The starting design was a 92-residue helical minibinder modelled against a phage tail assembly protein, or possibly one domain of it. Its second helix lay across a largely helical target surface, flanked by its first and fourth helices. All structures and effects described here are a structural model's predictions, plausible but unverified.

Target sequence: MANDAVKTEFTFELPKGYVDEKGQTHREVTMREITGADQEAMLNPQLRNNPAKMLTALLARVITKLGTLEGRQVDAGVTANMFKSDRDFLILKLKEIDSGPEMDIDVECPDCGKKFKAMLDISDFFGK

Starting binder sequence: SDFEFTEEEEEAFRARAERIIRYKLEQGYDGEDVLNDFYFYYRFFRFAYRVVFDYFKSQGLEDAEEIREKLASLSIDEIFDLAEEILDEINQ

The two are predicted to dock like this:
């Protein structure tokens, strides 16, 4: 159903691009929004306790096209081998695509003084 | 989509997030890596909390405040584990 008039997919150009086994660079990425099924999949303890693996698995689920690669061709093997800068870029795009209650916090790195914001969608728990 | 946190819950999450982020920065982690890691934990914790909240509501604990008190007594790991158990049973 999402393949017709409803725009639930978003296309971006990767900063560096994915270089496949043949040396071809794929820079155009199309992603869909995170669904409840994706959230259920990420509750797996082996994923939720390893953010890098979680990101690899999540990207493999939500990327629908990467250059000439489509659907299941963009699997965890592909997303695990994308450049870190491209993976970081996609995290930012997921945050932009993922609408909902947002909450910013300001954090300053104690070593370098770099300031950044953390986006929070959820209210707090006490004592947890 | 029907679930909504209170302002107090939002502030408690913010305070918890700040403590976790600050701790990891003090341990020498890269700030952007810490924020990205926290985004995923936070995003999926919100989902897990909602799953557990909706479950207790469906089981006859109809006072939202009573449910919130129950959930406030649980750790993050307990909420994740409960959410997974609930979803496994529903998806049977």
């Amino acid at each position: 159903m999402a393949n017709d008039a409803v725009k639930t997919e978003f296309t971006f150009e990767l900063p560096k691009g994915y270089v496949d086994e043949k040396g071809q660079t794929h820079r155009e990425v199309t992603m869909r929004e995170i669904t409840g099924a994706d959230q259920e999949a990420m509750l797996n303890p082996q994923l939720r306790n390893n953010p890098a693996k979680m990101l690899t698995a999540l990207l493999a689920r939500v990327i629908t096209k990467l250059g000439t690669l489509e659907g299941r061709q963009v699997d965890a093997g592909v997303t695990a081998n994308m450049f870190k800068s491209d993976r970081d870029f996609l995290i930012l795009k997921l945050k932009e695509i993922d609408s909902g209650p947002e909450m910013d916090i300001d954090v300053e790195c104690p070593d370098c003084g770099k300031k950044f914001k953390a986006m929070l969608d959820i209210s707090d728990f006490f004592g947890k | 989509s029907d679930f909504e946190f209170t302002e107090e819950e939002e502030e408690a999450f913010r305070a918890r997030a700040e403590r976790i982020i600050r701790y990891k920065l003090e341990q020498g982690y890269d700030g952007e890596d810490v924020l990205n890691d926290f985004y995923f934990y936070y995003r999926f914790f919100r989902f897990a909390y909602r799953v557990v909240f909706d479950y207790f509501k469906s089981q006859g604990l109809e006072d939202a405040e009573e449910i919130r008190e129950k959930l406030a007594s649980l750790s993050i790991d307990e909420i994740f584990d409960l959410a997974e158990e609930i979803l496994d049973e529903i998806n049977q």

On the binder's second helix, Phe40 and Phe44 rested against a nonpolar patch around target Met54 and Leu58, while Asp33 and Arg43 formed salt bridges with target Lys84 and Asp98. The first helix met target Ile105, Val107 and Pro110, and the fourth met target Glu40, Leu43 and Arg48. Each mutant was made from, and compared with, the best design so far, termed the parent sequence.

The first mutant combined Thr6 to Ser, Glu9 to Ala and Arg16 to Tyr, and was predicted to bind worse. None of these residues near the binder's N-terminus had steadily touched the target, and the mutant could not be placed reliably, so contacts did not explain the loss.

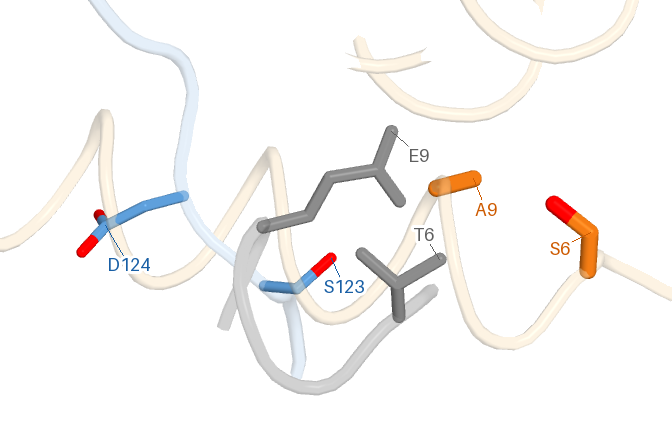
Thr6 to Ser and Glu9 to Ala, overlaid on the parent pose with target Ser123 and Asp124 (old side chains gray, new ones orange, target residues blue). Only one of the repeated predictions is pictured each time, with dashes for its possible hydrogen bonds; the text goes by what most predictions agree on, which may be fewer bonds.

The mutant with Glu18 to Lys and Phe44 to Leu was predicted to be a stronger binder and became the parent sequence. Position 18, on the first helix, only grazed the target before and after. At position 44, leucine kept target Gln39 and Met42 but traded Met54 and Leu58 for Leu43. The pose shifted, and binder Arg43 reached target Ile34. The smaller side chain may have let the second helix settle better, although the changes were not tested separately.

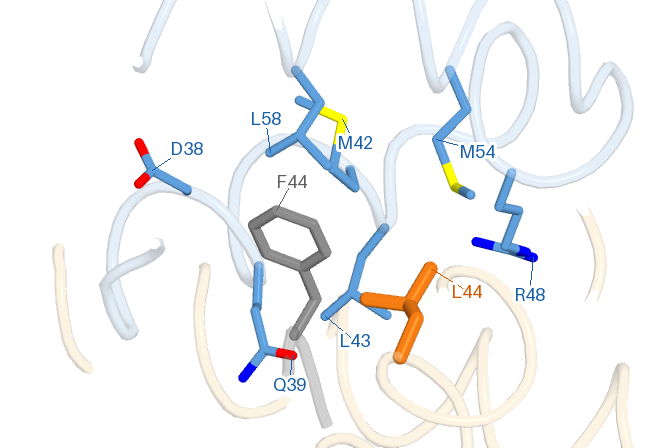
Phe44 to Leu, with target Gln39, Met42, Leu43, Met54 and Leu58.

Ile21 to Val with Leu44 to Met gave a large predicted loss of binding, and no dependable pose. Ile21, on the first helix, had rested against target Phe125. Valine shortened that side chain, while methionine replaced branched leucine with a more flexible chain, so either could have loosened the packing.

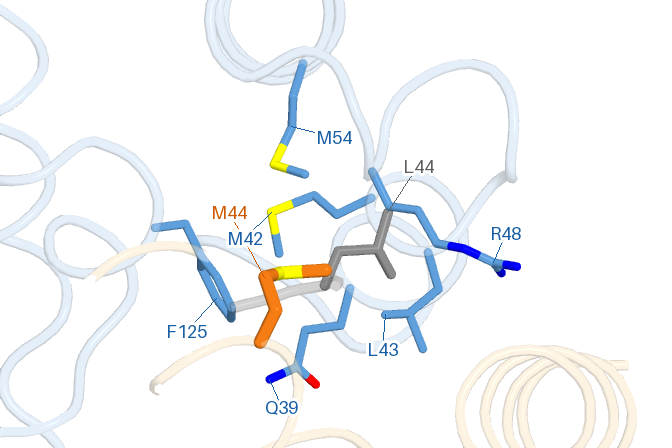
Leu44 to Met, with target Gln39, Met42 and Leu43.

Together, Arg14 to Gln, Arg22 to Gln and Glu32 to Lys were computed to be beneficial, and were carried forward. On the first helix, Gln14 lay against target Ile105, where arginine had no stable contact in the parent sequence. Arg22 had been near the like charge of target Lys128, whereas Gln22 hydrogen-bonded to the backbone of target Glu108. Lys32, early in the second helix, brushed target Asp88. Better-matched charges plausibly contributed.

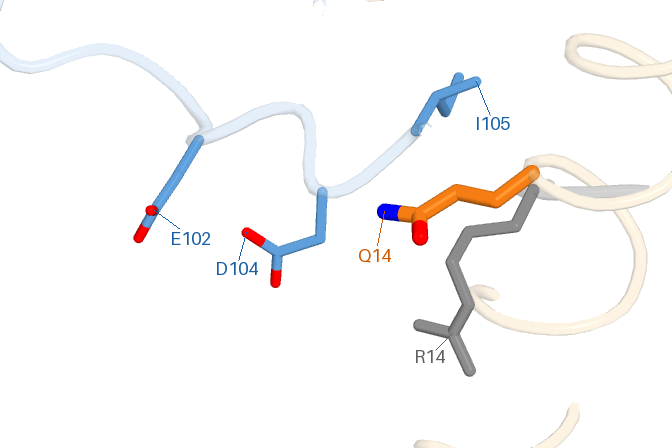
Arg14 to Gln, with the old binder overlaid on the new pose beside target Glu102, Asp104 and Ile105.

Asn36 to His with Leu87 to Glu yielded a binder expected to grip far less firmly, with no reliable placement. Asn36, on the second helix, had touched target Ile91 and hydrogen-bonded to Lys95, an arrangement a rigid ring might not reproduce. Leu87, on the fourth helix, had lain against target Glu40, where a second carboxylate could be repelled.

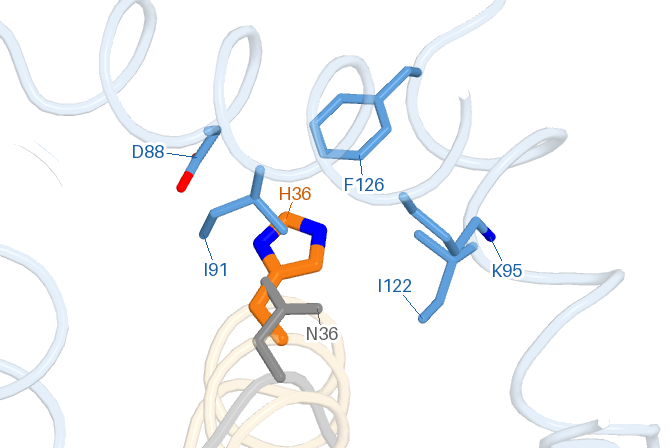
Asn36 to His, with target Asp88, Ile91 and Lys95.

With Leu25 to Phe and Asn91 to Leu, predicted affinity came out far behind, and the pose was unresolved. Leu25, on the first helix, had fitted against target Val107 and Pro110, perhaps too closely to admit a ring. At the binder's C-terminal end, leucine could not supply Asn91's hydrogen bond to target Glu40.

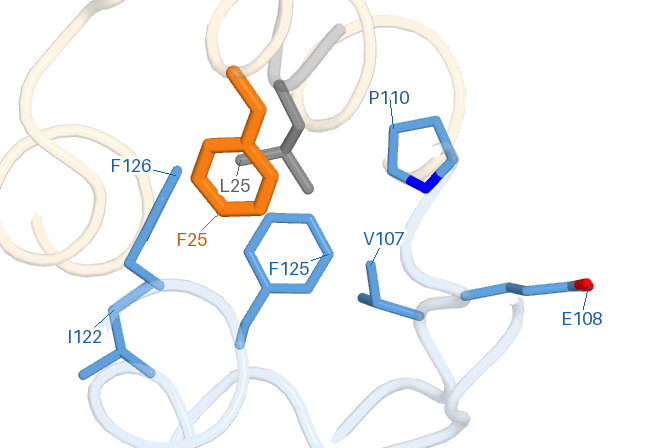
Leu25 to Phe, with target Val107, Pro110 and Phe126.

Phe13 to Leu with Phe40 to Leu was predicted to improve binding, and both changes were kept. Position 13 stayed clear of the target. Phe40 had spanned a broad patch including target Ile34, Leu55, Leu58 and Ile91, whereas Leu40 met only Met54. Meanwhile, binder Lys32 and Asn36 engaged target Asp88, and binder Phe38 reached target Ile105. Reduced bulk may have let neighbouring residues seat better.

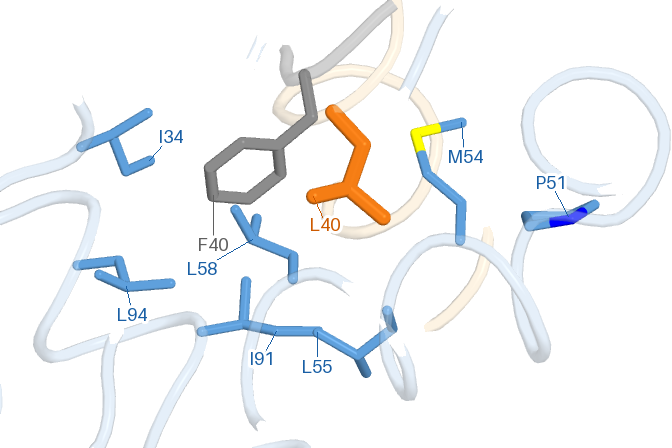
Phe40 to Leu, with target Ile34, Met54, Leu55, Leu58 and Ile91.

The mutant carrying Tyr41 to His, Arg46 to Met and Phe47 to His, all on the second helix, was modelled as a much weaker binder. Tyr41 had hydrogen-bonded to the backbone of target Arg48 and lain against Pro51 and Met54, but His41 made no lasting contact. His47 kept target Gln39 and Glu40 but lost Gly36 and Leu43. Position 46 was unengaged either way. The smaller, polar rings probably covered these surfaces poorly.

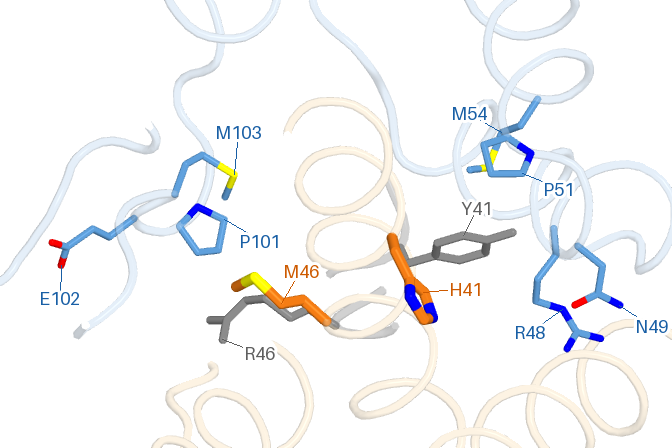
Tyr41 to His and Arg46 to Met, with target Arg48, Pro51, Met54 and Pro101.

The predicted outcome of Tyr39 to Trp with Leu61 to Ile was a loss of binding. Position 61, in a loop, made no stable contact. On the second helix, tryptophan retained target Leu94, Lys95 and Met119 but lost Met103 and tyrosine's hydrogen bond to Asp98. Binder Asn36 and Tyr41 also lost hydrogen bonds, suggesting that the larger ring disturbed its neighbours.

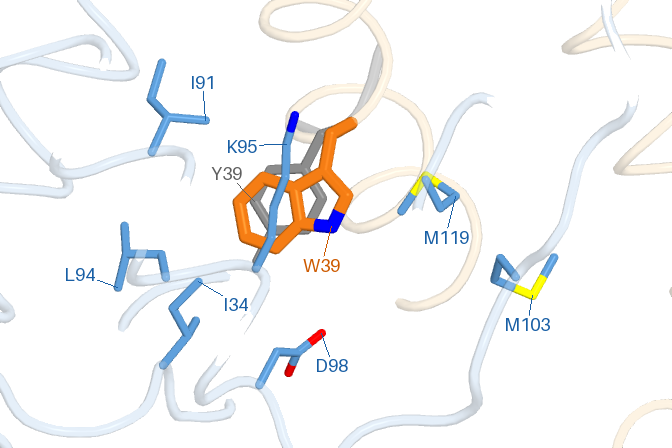
Tyr39 to Trp, with target Leu94, Lys95, Asp98, Met103 and Met119.

Ala17 to Ile with Leu25 to Arg, both on the first helix, was computed to be detrimental. Position 17 only skimmed target Ile105 in either form. Arg25 gave up target Pro110 for Phe126 and a salt bridge with Asp111, while binder Gln22 lost its hydrogen bond. An exposed ion pair may have been poor compensation for leucine's fit.

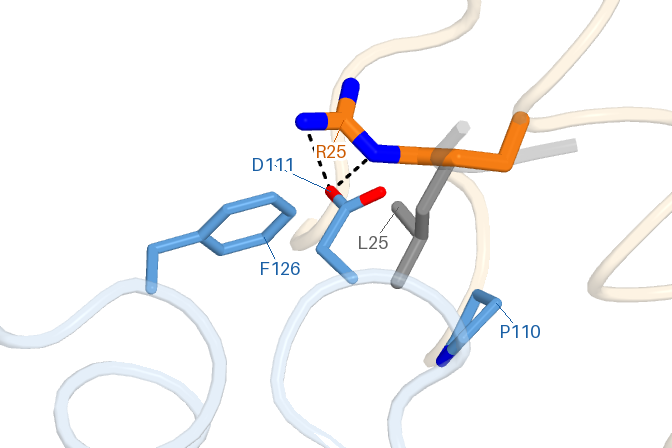
Leu25 to Arg, with the old binder overlaid on the new pose beside target Pro110, Asp111 and Phe126.

Gln22 to Leu, Asp33 to Thr and Arg43 to Lys yielded a binder predicted to hold the target much less firmly. Leu22 touched target Val107 but could not hydrogen-bond to Glu108, and neutral Thr33 lost the salt bridge with target Lys84. Lys43 preserved the bridge to target Asp98 and gained a backbone hydrogen bond with Gln39, but left Ile34. The lost polar anchors were a plausible cause.

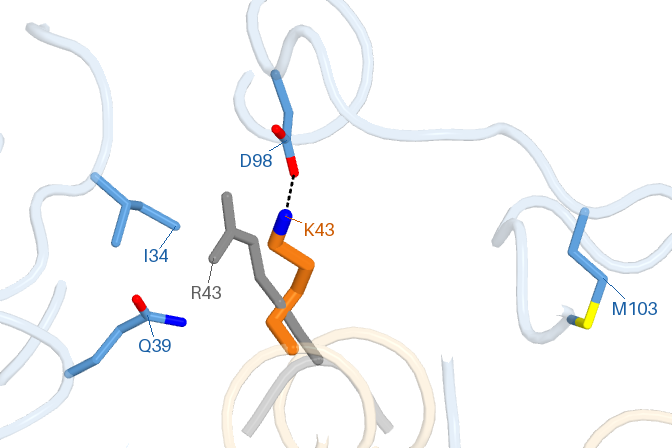
Arg43 to Lys, with target Ile34, Gln39 and Asp98.

With Glu10 to Arg and Tyr39 to Trp, expected affinity came out about even, and the parent sequence was retained. Trp39 again lacked the hydrogen bond to target Asp98, and binder Tyr41 lost its hold on target Arg48 and Pro51. On the first helix, previously unengaged position 10 now grazed target Met103, and Gln14 hydrogen-bonded to the backbone of target Asp104. These gains may have offset the losses.

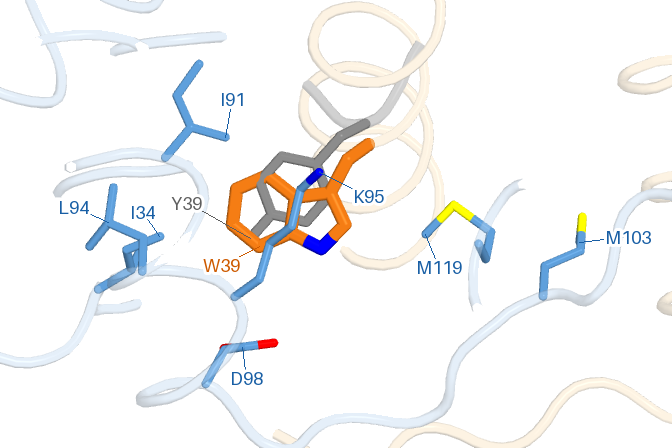
Tyr39 to Trp, with target Leu94, Lys95, Asp98 and Met119.

Ile21 to Met with Ala83 to Ile was expected to make binding far worse, and left no trustworthy pose. Ile21 had rested on target Val107, and Ala83, on the fourth helix, had just reached target Leu43. Methionine's different shape or isoleucine's added bulk could have spoiled the fit.

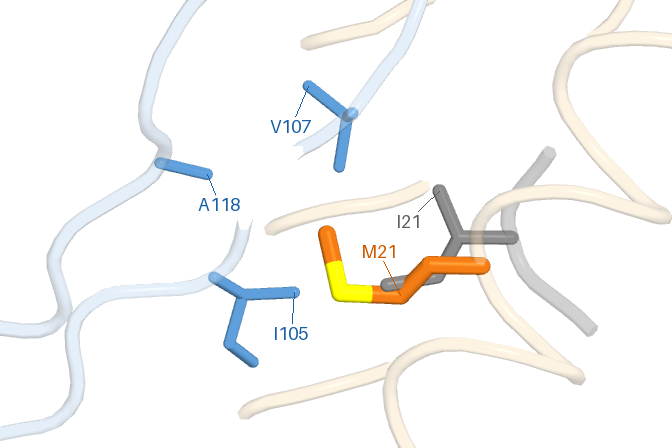
Ile21 to Met, with target Ile105, Val107 and Ala118.

The mutant with Gln22 to Leu, Leu44 to His and Phe80 to Leu was predicted to be a far weaker binder, and its pose was uncertain. Leu22 again removed the group that bonded to target Glu108. Leu44 and the fourth helix's Phe80 had both covered target Leu43 and Arg48, so added polarity at one and reduced size at the other may have undermined a shared patch.

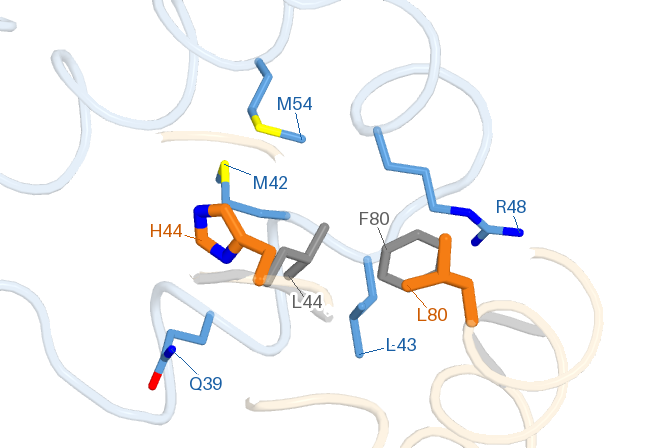
Leu44 to His and Phe80 to Leu, with target Met42, Leu43, Arg48 and Met54.

Leu35 to Met with Asn36 to Arg produced a predicted gain in binding and gave the new parent sequence. On the second helix, Leu35 had met target Ala118 and Ile122, whereas Met35 extended among Ile91, Leu92, Met119, Ile122 and Ser123. Arg36 gave up hydrogen bonds to target Asp88 and Lys95 but lay along Pro51, Leu55 and Ile91. Binder Asp30 also paired with target Lys84. The long, flexible side chains seemed to reach more nonpolar surface.

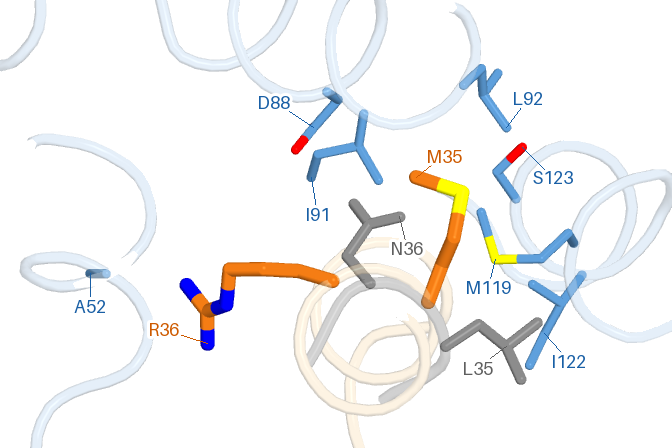
Leu35 to Met and Asn36 to Arg, with target Ile91, Leu92, Met119 and Ile122.

Tyr39 to Trp with Leu44 to Tyr was computed to be strongly detrimental, and no pose was well supported. Tyr39 had been enclosed by target residues including Ile34, Ile91 and Met103 while bonding to Asp98, and Leu44 had sat among target Met42, Leu43 and Met54. Enlarging both may have overcrowded the interface.

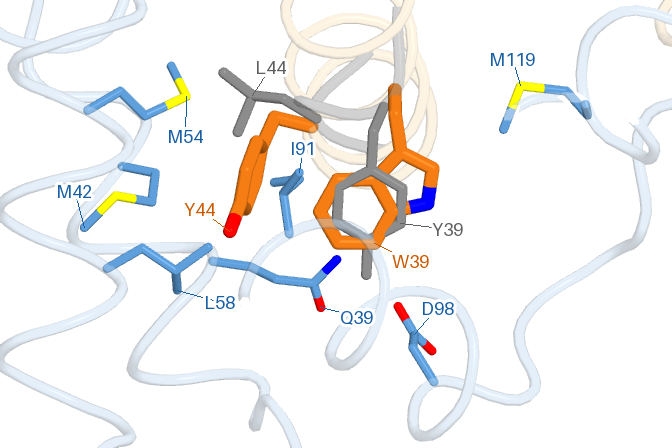
Tyr39 to Trp and Leu44 to Tyr, with target Met42, Met54, Ile91 and Asp98.

The best design carried Phe13 to Leu, Arg14 to Gln, Glu18 to Lys, Arg22 to Gln, Glu32 to Lys, Leu35 to Met, Asn36 to Arg, Phe40 to Leu and Phe44 to Leu. It had a confidently modelled interface and was predicted to bind far better than the starting design.

Final binder sequence: SDFEFTEEEEEALQARAKRIIQYKLEQGYDGKDVMRDFYLYYRLFRFAYRVVFDYFKSQGLEDAEEIREKLASLSIDEIFDLAEEILDEINQ

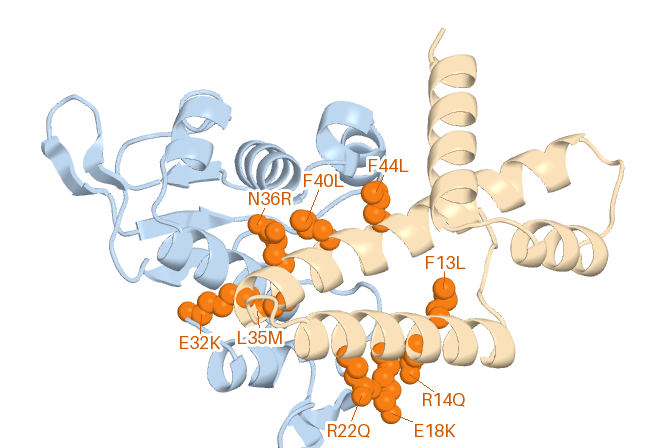
The final complex, with the target pale blue, the binder pale orange and side chains differing from the start as orange spheres.

Although no change was tested alone, the predictions favored an interface carried by the binder's second helix, with leucine at 40 and 44 near target Met54, flexible Met35 and Arg36 around target Ile91, and aromatic Phe38, Tyr39, Tyr41 and Phe47. They favored retaining Asp30 and Asp33 opposite target Lys84, and Arg43 opposite target Asp98. On the flanks, the preferred designs had aliphatic Ile21 and Leu25 against target Val107 and Pro110, neutral glutamine at 14 and 22, Phe80 against target Leu43, and Leu87 and Asn91 against target Glu40. The predictions argued against histidine or added bulk at closely packed positions, charge at 25 or 87, and removing the polar groups at 33, 39 or 91.